# Side-chain changes in a minibinder directed at riboflavin kinase

The surface of riboflavin kinase covered by the binder was made up of a glycine-rich loop with its adjoining helix, a strand leading into a tyrosine-bearing loop, and a further loop running into a helix with exposed leucines. The binder, a miniprotein of 87 residues, laid two helices across this surface. All structures and outcomes described here were computed, and none was tested by experiment.

Target sequence: MRSLPYFCRGPVIRGFGRGSKDLGIPTANFPESVVDSLPADINTGIYYGWAQVDNGEIHKMVMSIGWNPYYKNTKKSMETHLIHKFKEDFYGQILSVAMVGYIRTEKGFSSLEELIAAIHSDIEEAKQKLDLPEHLKLKEHNFFRTSISTTNSEIMNGH

Starting binder sequence: SLEEQLEQNIKIYIYFVRKLIDLQKMLANLAEETLKAKNPRKALIKNKKKFKFLFSAIEEAKEEIKVMIEFIKDTIEEIIEEIEEEQ

Co-folded model of the target and the binder:
């Protein structure tokens, strides 16, 4: 995709469901304003990249881009799983993301075991691909070195 | 255009319908597996979080479908009004 790597940031909100947390795969969701800036050529599917909460350590991540019908005009959704165990939820904190590459389209599953296995396979692919030199260097990108402001208007412009 | 909007809404509606069907299949499989276990009560406790996930995801998919039906309905009504105003 021509828009990758793609950089965005915004406050973490709760998702519209809680399901993946119950599977041990919690996600951080972006608000509508971050989604509105998403390039049109970034389609629904599963992506990998780098993520940072506030000014913390930069972690590997997988992101699912799907649909969110709860706005008047149906919009894409951006749900990020950071490949790291956090002690506490970080709702309201700022998530900074570098979307590096594409894994796959969404697929249907006939069993929960198949769904869970696919998620873990995506996580392993993300880990492997992000260790490639051309992707690892994006972890050091100046985007992540910018101090995070708590002023929401500045953050909602995707800086 | 309204016709392009309707086409988009129908595609997204179908996406959520397929999601619900898949979730219902997952629930049926998990329930059968749990009841056929050597100790069904112990299997139920073991699968507690999986059931919680499926119940929540099914309810979410139902609501998503309801919202898409309203968007499709509203768009069709707008198209019909536009046609009738041209008469």
């Amino acid at each position: 995709m021509r828009s990758l790597p793609y950089f965005c940031r915004g406050p973490v909100i709760r998702g519209f469901g809680r399901g993946s947390k119950d599977l041990g795969i919690p996600t951080a969701n972006f608000p509508e304003s971050v989604v509105d800036s998403l390039p049109a050529d970034i389609n629904t599917g599963i992506y990998y990249g780098w993520a940072q909460v506030d000014n913390g350590e930069i972690h590997k991540m997988v992101m699912s881009i799907g649909w969110n019908p709860y706005y008047k005009n149906t919009k894409k959704s951006m749900e990020t799983h950071l490949i790291h165990k956090f002690k506490e939820d970080f709702y309201g904190q700022i998530l900074s993301v570098a979307m590096v590459g594409y894994i796959r389209t969404e697929k249907g599953f006939s069993s929960l075991e198949e769904l869970i296995a696919a998620i873990h396979s995506d996580i392993e692919e993300a880990k492997q691909k992000l260790d490639l030199p051309e992707h690892l260097k994006l972890k050091e990108h100046n985007f992540f070195r910018t101090s995070i402001s708590t002023t929401n208007s500045e953050i909602m412009n995707g800086h | 255009s309204l016709e392009e909007q309707l086409e988009q809404n129908i595609k997204i509606y179908i996406y959520f319908v397929r999601k619900l069907i898949d979730l219902q299949k997952m629930l049926a499989n998990l329930a059968e597996e749990t009841l056929k276990a050597k100790n069904p009560r112990k299997a139920l406790i073991k699968n507690k979080k999986k059931f919680k996930f499926l119940f929540s995801a099914i309810e979410e998919a139902k609501e998503e479908i309801k919202v898409m039906i309203e968007f499709i309905k509203d768009t069709i009504e707008e198209i019909i009004e536009e046609i009738e105003e041209e008469q």

Each round altered the current lead, meaning the best design up to that point, and was judged against it.

(1) Q5S, F16Y and M26H together came out far behind the starting design in the prediction and were discarded. On the binder's first helix, Gln5 had grazed target Asn73, Phe16 had rested on target Trp67 and Pro69, and Met26 had lain among target Phe109, Ser111, Leu112 and Leu115. The variant could not be placed reliably on the target. A polar histidine may have suited that largely hydrophobic patch poorly, but the three effects could not be separated.

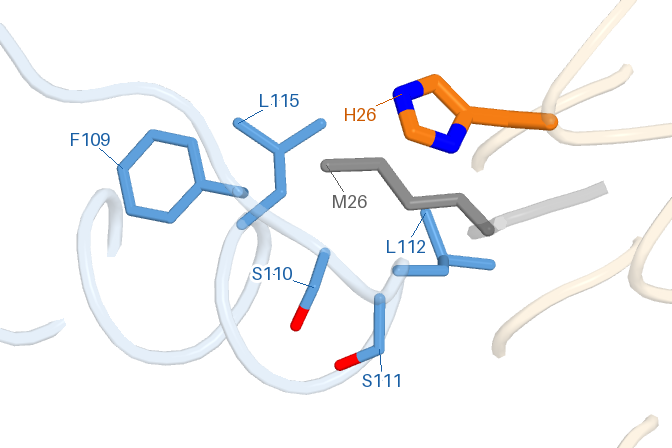
M26H beside target Phe109, Ser111, Leu112 and Leu115, with the old side chain in gray, the new one in orange and target residues in blue. Only one of the repeated predictions is pictured each time, with dashes for its possible hydrogen bonds; some don't hold up in repeat predictions, and the text doesn't count them.

(2) K11E, N29S and E33K, all on the first helix, left predicted binding essentially unchanged and were not kept. Position 11 made no lasting contact in either form. Ser29 lost the hydrogen bond from Asn29 to the backbone of target Ser110, while Lys33 replaced a like-charge approach to target Glu113 with a salt bridge. However, binder Lys50 lost its own bridge to Glu113, and binder Val67 left target Tyr70, so gains and losses may have cancelled.

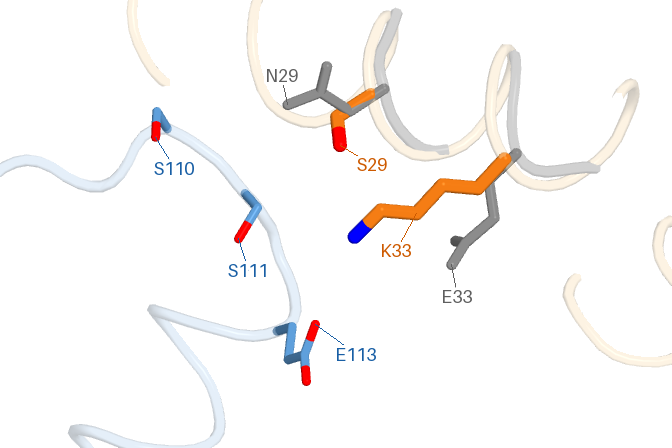
N29S and E33K with target Ser110, Ser111 and Glu113.

(3) E64F was predicted to strengthen binding, and the variant became the current lead. On the second helix, Glu64 had lain against target Pro69 and Tyr70, whereas Phe64 rested on Pro69 alone. An aromatic face probably suited the proline ring better than a carboxylate, which is costly to withdraw from water. The gain came although binder Lys50 lost its salt bridge to target Glu113 and binder Val67 its contact with target Tyr70.

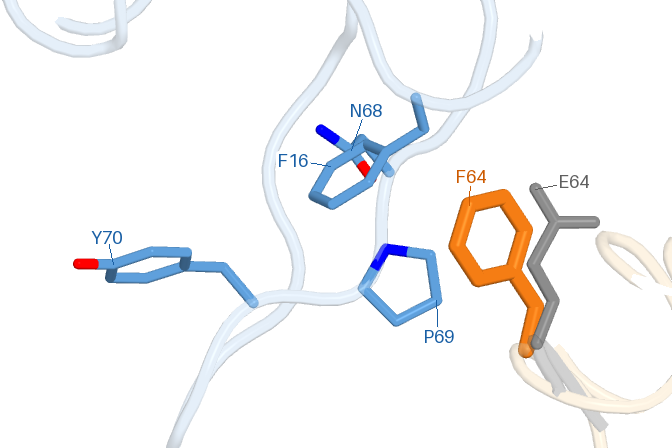
E64F with target Phe16, Asn68, Pro69 and Tyr70.

(4) K25G was predicted to be harmless, but offered no advantage and was not retained. Lys25, on the first helix, had only brushed target Ser110, and glycine made no persistent contact. Binder Asp22 also ceased to lie against target Gly108 and Phe109, at no evident cost. The lysine therefore seemed to contribute little.

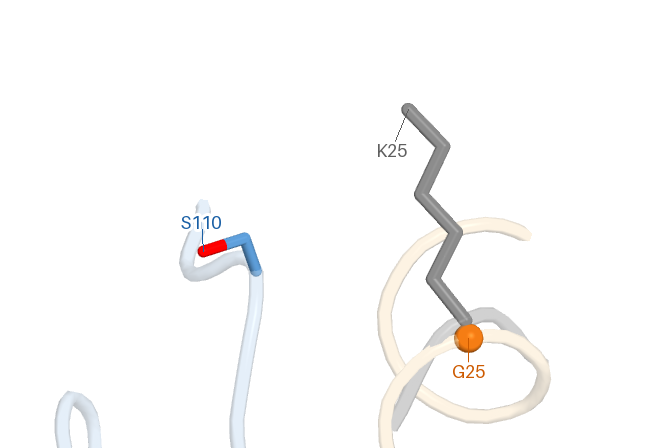
K25G beside target Ser110.

(5) D22W reduced predicted binding and was rejected. Asp22, on the binder's first helix, had sat against target Gly108 and Phe109 and formed a hydrogen bond to the Phe109 backbone. Tryptophan lay against target Lys107 and Gly108 without that bond, and a restored salt bridge from binder Lys50 to target Glu113 did not compensate. Since the aspartate's packing had appeared dispensable in round 4, the hydrogen bond was plausibly the important loss, although added bulk may also have mattered.

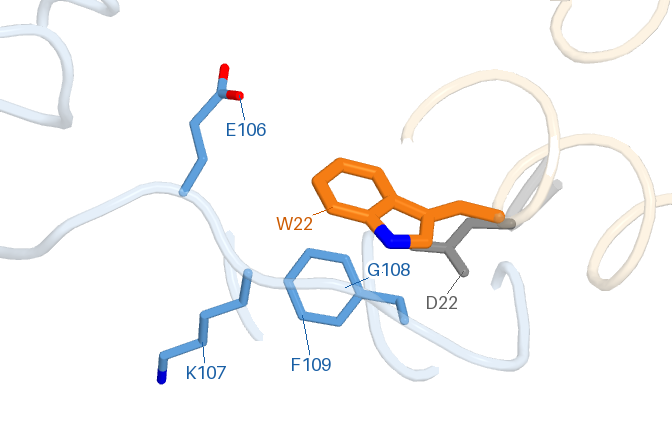
D22W with target Glu106, Lys107, Gly108 and Phe109.

(6) L54T came out behind in the prediction, so the leucine stayed. From the second helix, Leu54 had pressed against target Leu112, which threonine scarcely reached. The shorter, more polar side chain probably left this hydrophobic residue less well covered.

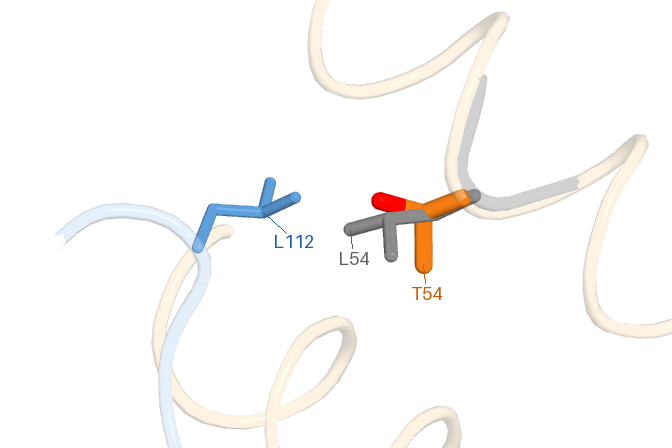
L54T beside target Leu112.

(7) With Y15W, predicted binding was about the same, and the current lead stood. Tyr15, on the first helix, had contacted target Trp67 and Glu106, forming a hydrogen bond to the latter. Tryptophan gave up Glu106 and lay along the target strand at Gly66 and Trp67, while binder Lys50 regained its bridge to target Glu113. The new contacts may have offset the missing bond.

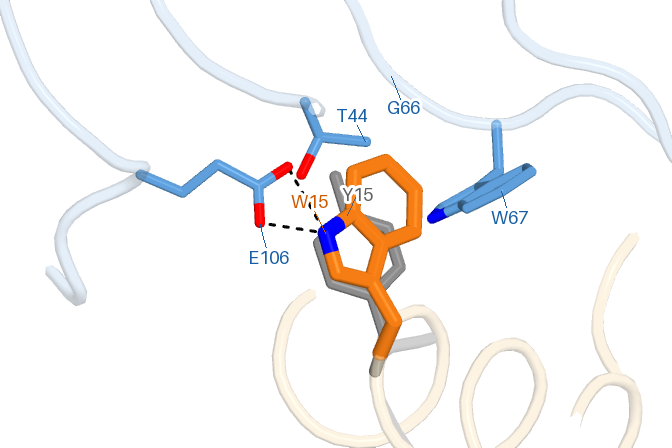
Y15W with target Thr44, Gly66, Trp67 and Glu106.

(8) F71N came out level in the prediction and was not carried forward. Phe71, on the second helix, had leaned on target Lys72 and Asn73, whereas asparagine formed a hydrogen bond to target Thr74. This polar stretch of loop seemed to accept either kind of partner.

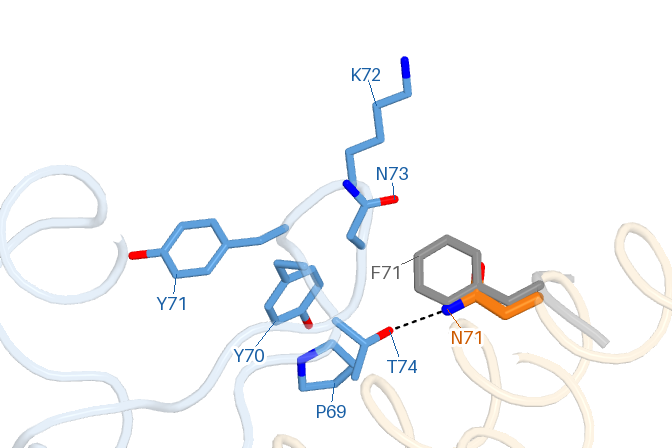
F71N beside the target loop from Pro69 to Thr74.

(9) K25Q, L54Y and V67S were together predicted to weaken binding greatly and were dropped. Binder Lys25 had skimmed target Ser110, while binder Leu54 and Val67 had made nonpolar contacts with target Leu112 and Pro69, respectively. No dependable arrangement of the new complex emerged. Given the tolerance of glycine at position 25, crowding by tyrosine or lost packing with serine seemed likelier causes, though neither was isolated.

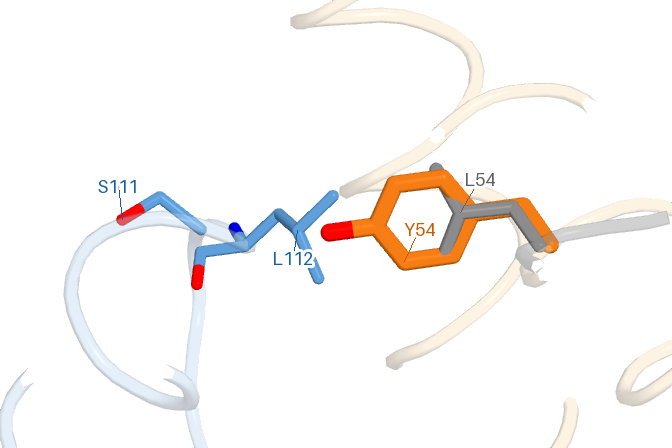
L54Y, with the variant laid onto the earlier design's pose, beside target Ser111 and Leu112.

(10) K52T made no appreciable difference to predicted binding and was set aside. Lys52, on the second helix, had both touched target Asp22 and formed a salt bridge with it. Threonine kept the contact without the charge pairing, and binder Glu63 gained a contact with target Phe16. The bridge appeared to be worth little, as is common for ion pairs exposed to water.

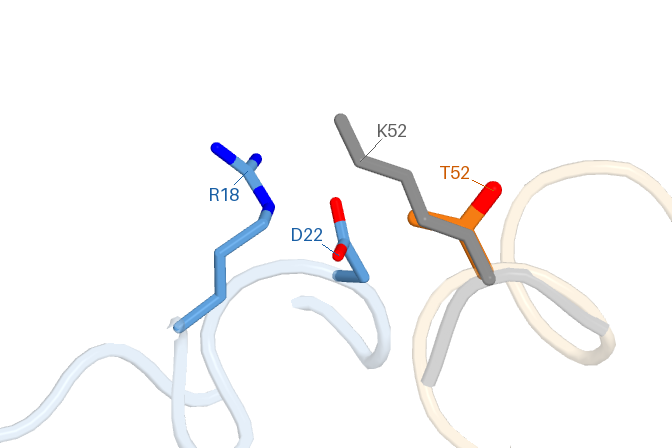
K52T with target Arg18 and Asp22.

(11) F64T was predicted to be harmful and was not adopted. Like phenylalanine, threonine touched target Pro69, but the binder's Phe16 lost its own contact with that proline. Together with round 3, this suggested that merely reaching Pro69 was insufficient, and that a broad aromatic side chain at position 64 covered it better and perhaps supported neighbouring packing.

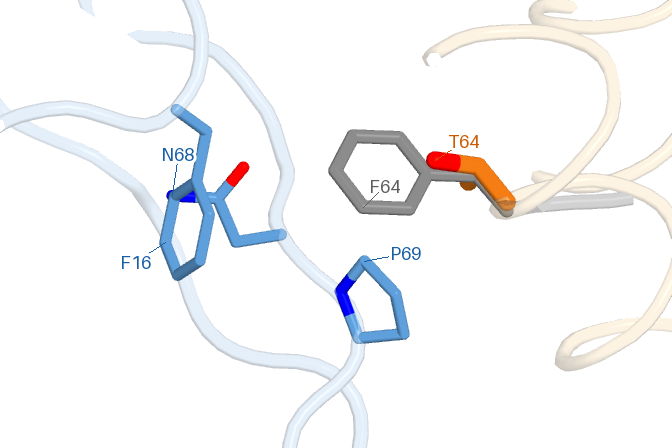
F64T with target Phe16, Asn68 and Pro69.

(12) N9Q, I12L and F53K in combination fell far behind in the prediction, leaving the current lead in place. On the first helix, Asn9 had grazed target Thr74, and Ile12 had rested on target Trp67 and Thr74. On the second, Phe53 had nestled among target Gly19, Ser20, Leu23, Leu112 and Leu115. The variant's position on the target was too uncertain to interpret. Burying a lysine among leucines would be expected to be costly, but this round could not assign the loss to one change.

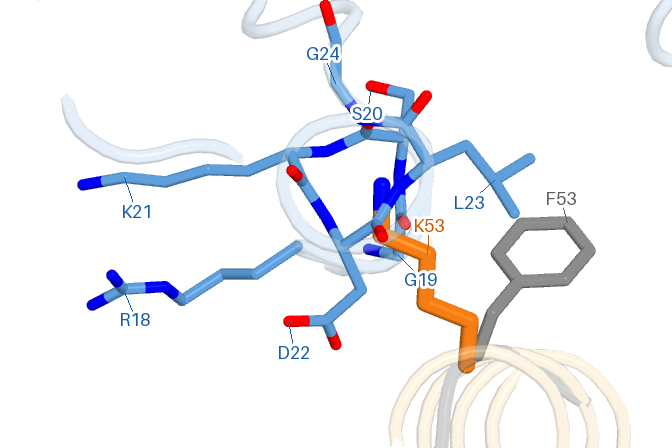
F53K, with the variant laid onto the earlier design's pose, beside target residues Arg18 to Gly24.

(13) N9Q alone improved predicted binding and joined E64F in the current lead. Where asparagine had hardly reached target Thr74, glutamine formed a hydrogen bond to the backbone of target Lys72, presumably owing to its extra methylene group. Binder Glu78 also gained a salt bridge to that lysine, and binder Val67 shifted from target Pro69 to Tyr70. The loss in round 12 thus probably arose from I12L, F53K or both.

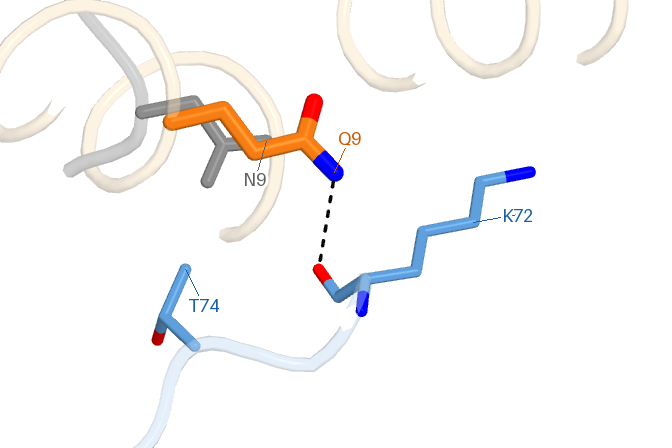
N9Q with target Lys72 and Thr74.

(14) K52R left predicted binding unchanged, and lysine was retained. Arginine reproduced both the packing and the salt bridge with target Asp22. As with threonine earlier, the result suggested that binder position 52 was fairly permissive.

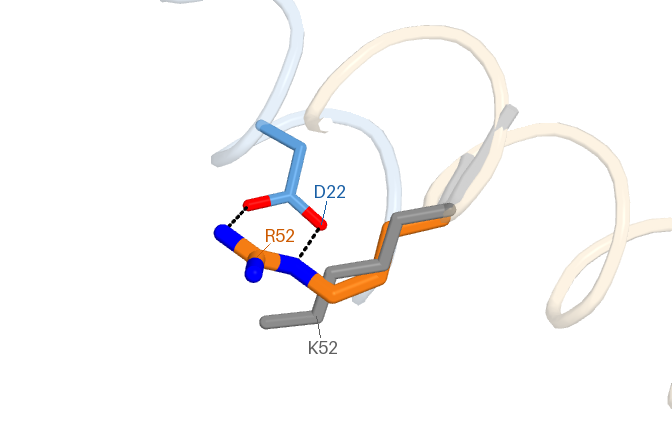
K52R beside target Asp22.

(15) F16H was predicted to weaken binding and was discarded. The binder's Phe16 had lain against target Trp67 and Pro69, both of which histidine touched only lightly. Binder Tyr15 also lost its packing with target Trp67, as did binder Asp22 with target Phe109. The smaller, more polar ring probably filled this hydrophobic site poorly and loosened the seating of the first helix.

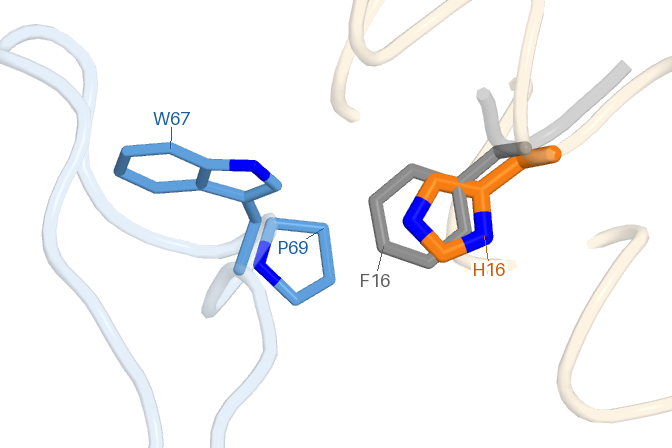
F16H with target Trp67 and Pro69.

(16) K25R, F64Q and F71I sharply reduced predicted binding and were rejected. Arg25, like lysine, merely brushed target Ser110. In the current lead, Phe64 contacted target Phe16, Pro69 and Tyr70, of which glutamine kept the last two. Phe71 lay along target Tyr70, Tyr71 and Lys72, whereas isoleucine only skimmed target Pro69 and Thr74. Binder Gln9 and Glu78 lost their bonds to target Lys72, and binder Glu60 left target Phe16; new contacts from binder Asn29, Glu63 and Val67 did not make up the difference. Removing both rings may have unsettled the fit against the loop, although their shares remained unknown.

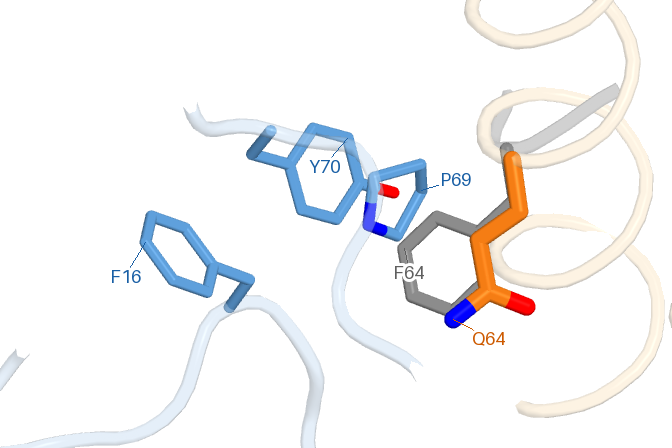
F64Q with target Phe16, Pro69 and Tyr70.

(17) Q5L, V67I and D74E were jointly predicted to be helpful and were all kept. Leu5 settled against target Asn73, where glutamine had only grazed that residue and Lys72. On the second helix, Ile67 preserved the valine's contact with target Tyr70, and Glu74 formed a salt bridge with target Lys72, which the shorter aspartate had scarcely reached. Closer engagement of this loop plausibly explained the gain, but no single change could be credited.

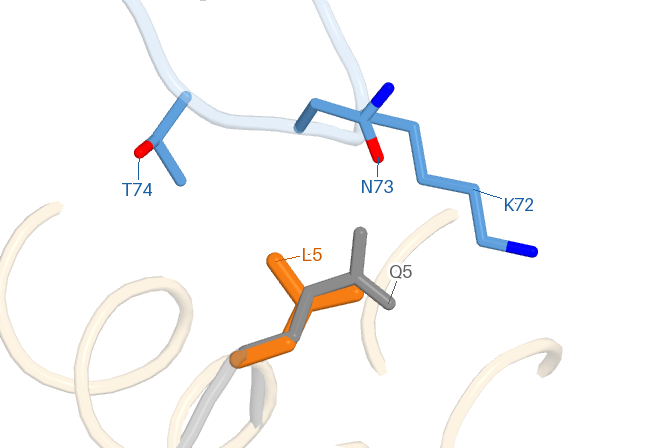
Q5L with target Lys72, Asn73 and Thr74.

The design from round 17 was the best overall. It carried Q5L, N9Q, E64F, V67I and D74E, had a confidently modelled interface, and came out far ahead of the starting design in the prediction.

Final binder sequence: SLEELLEQQIKIYIYFVRKLIDLQKMLANLAEETLKAKNPRKALIKNKKKFKFLFSAIEEAKEFIKIMIEFIKETIEEIIEEIEEEQ

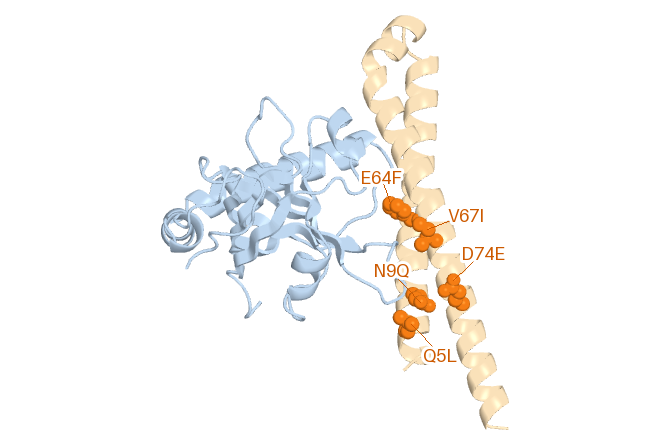
The final complex, with the target in pale blue, the binder in pale orange and the side chains that differ from the start as orange spheres.

Taken together, the predictions favored hydrophobic cover over two parts of the target. Around target Trp67, Pro69 and Tyr70, they preferred phenylalanine at binder positions 16 and 64 to the more polar residues tried there. Around target Leu112 and Leu115, they preferred leucine to threonine at binder position 54. Binder Met26 and Phe53 also occupied this second patch, and Ile12 the first, but the case for keeping them rested on their contacts and on combined changes.

Among polar groups, the predictions favored those able to reach the target backbone, namely binder Asp22 at target Phe109 and binder Gln9 at target Lys72. Salt bridges from binder Glu74 and Glu78 to that lysine accompanied gains, though neither was tested alone. Binder positions 15, 25, 52 and 71 tolerated the single changes tried, and charge pairing with target Asp22 or Glu113 brought no clear predicted benefit. The changes to avoid, on this computed evidence, were smaller or more polar side chains at the main hydrophobic contacts, and bulk introduced at the expense of a hydrogen bond to the target backbone.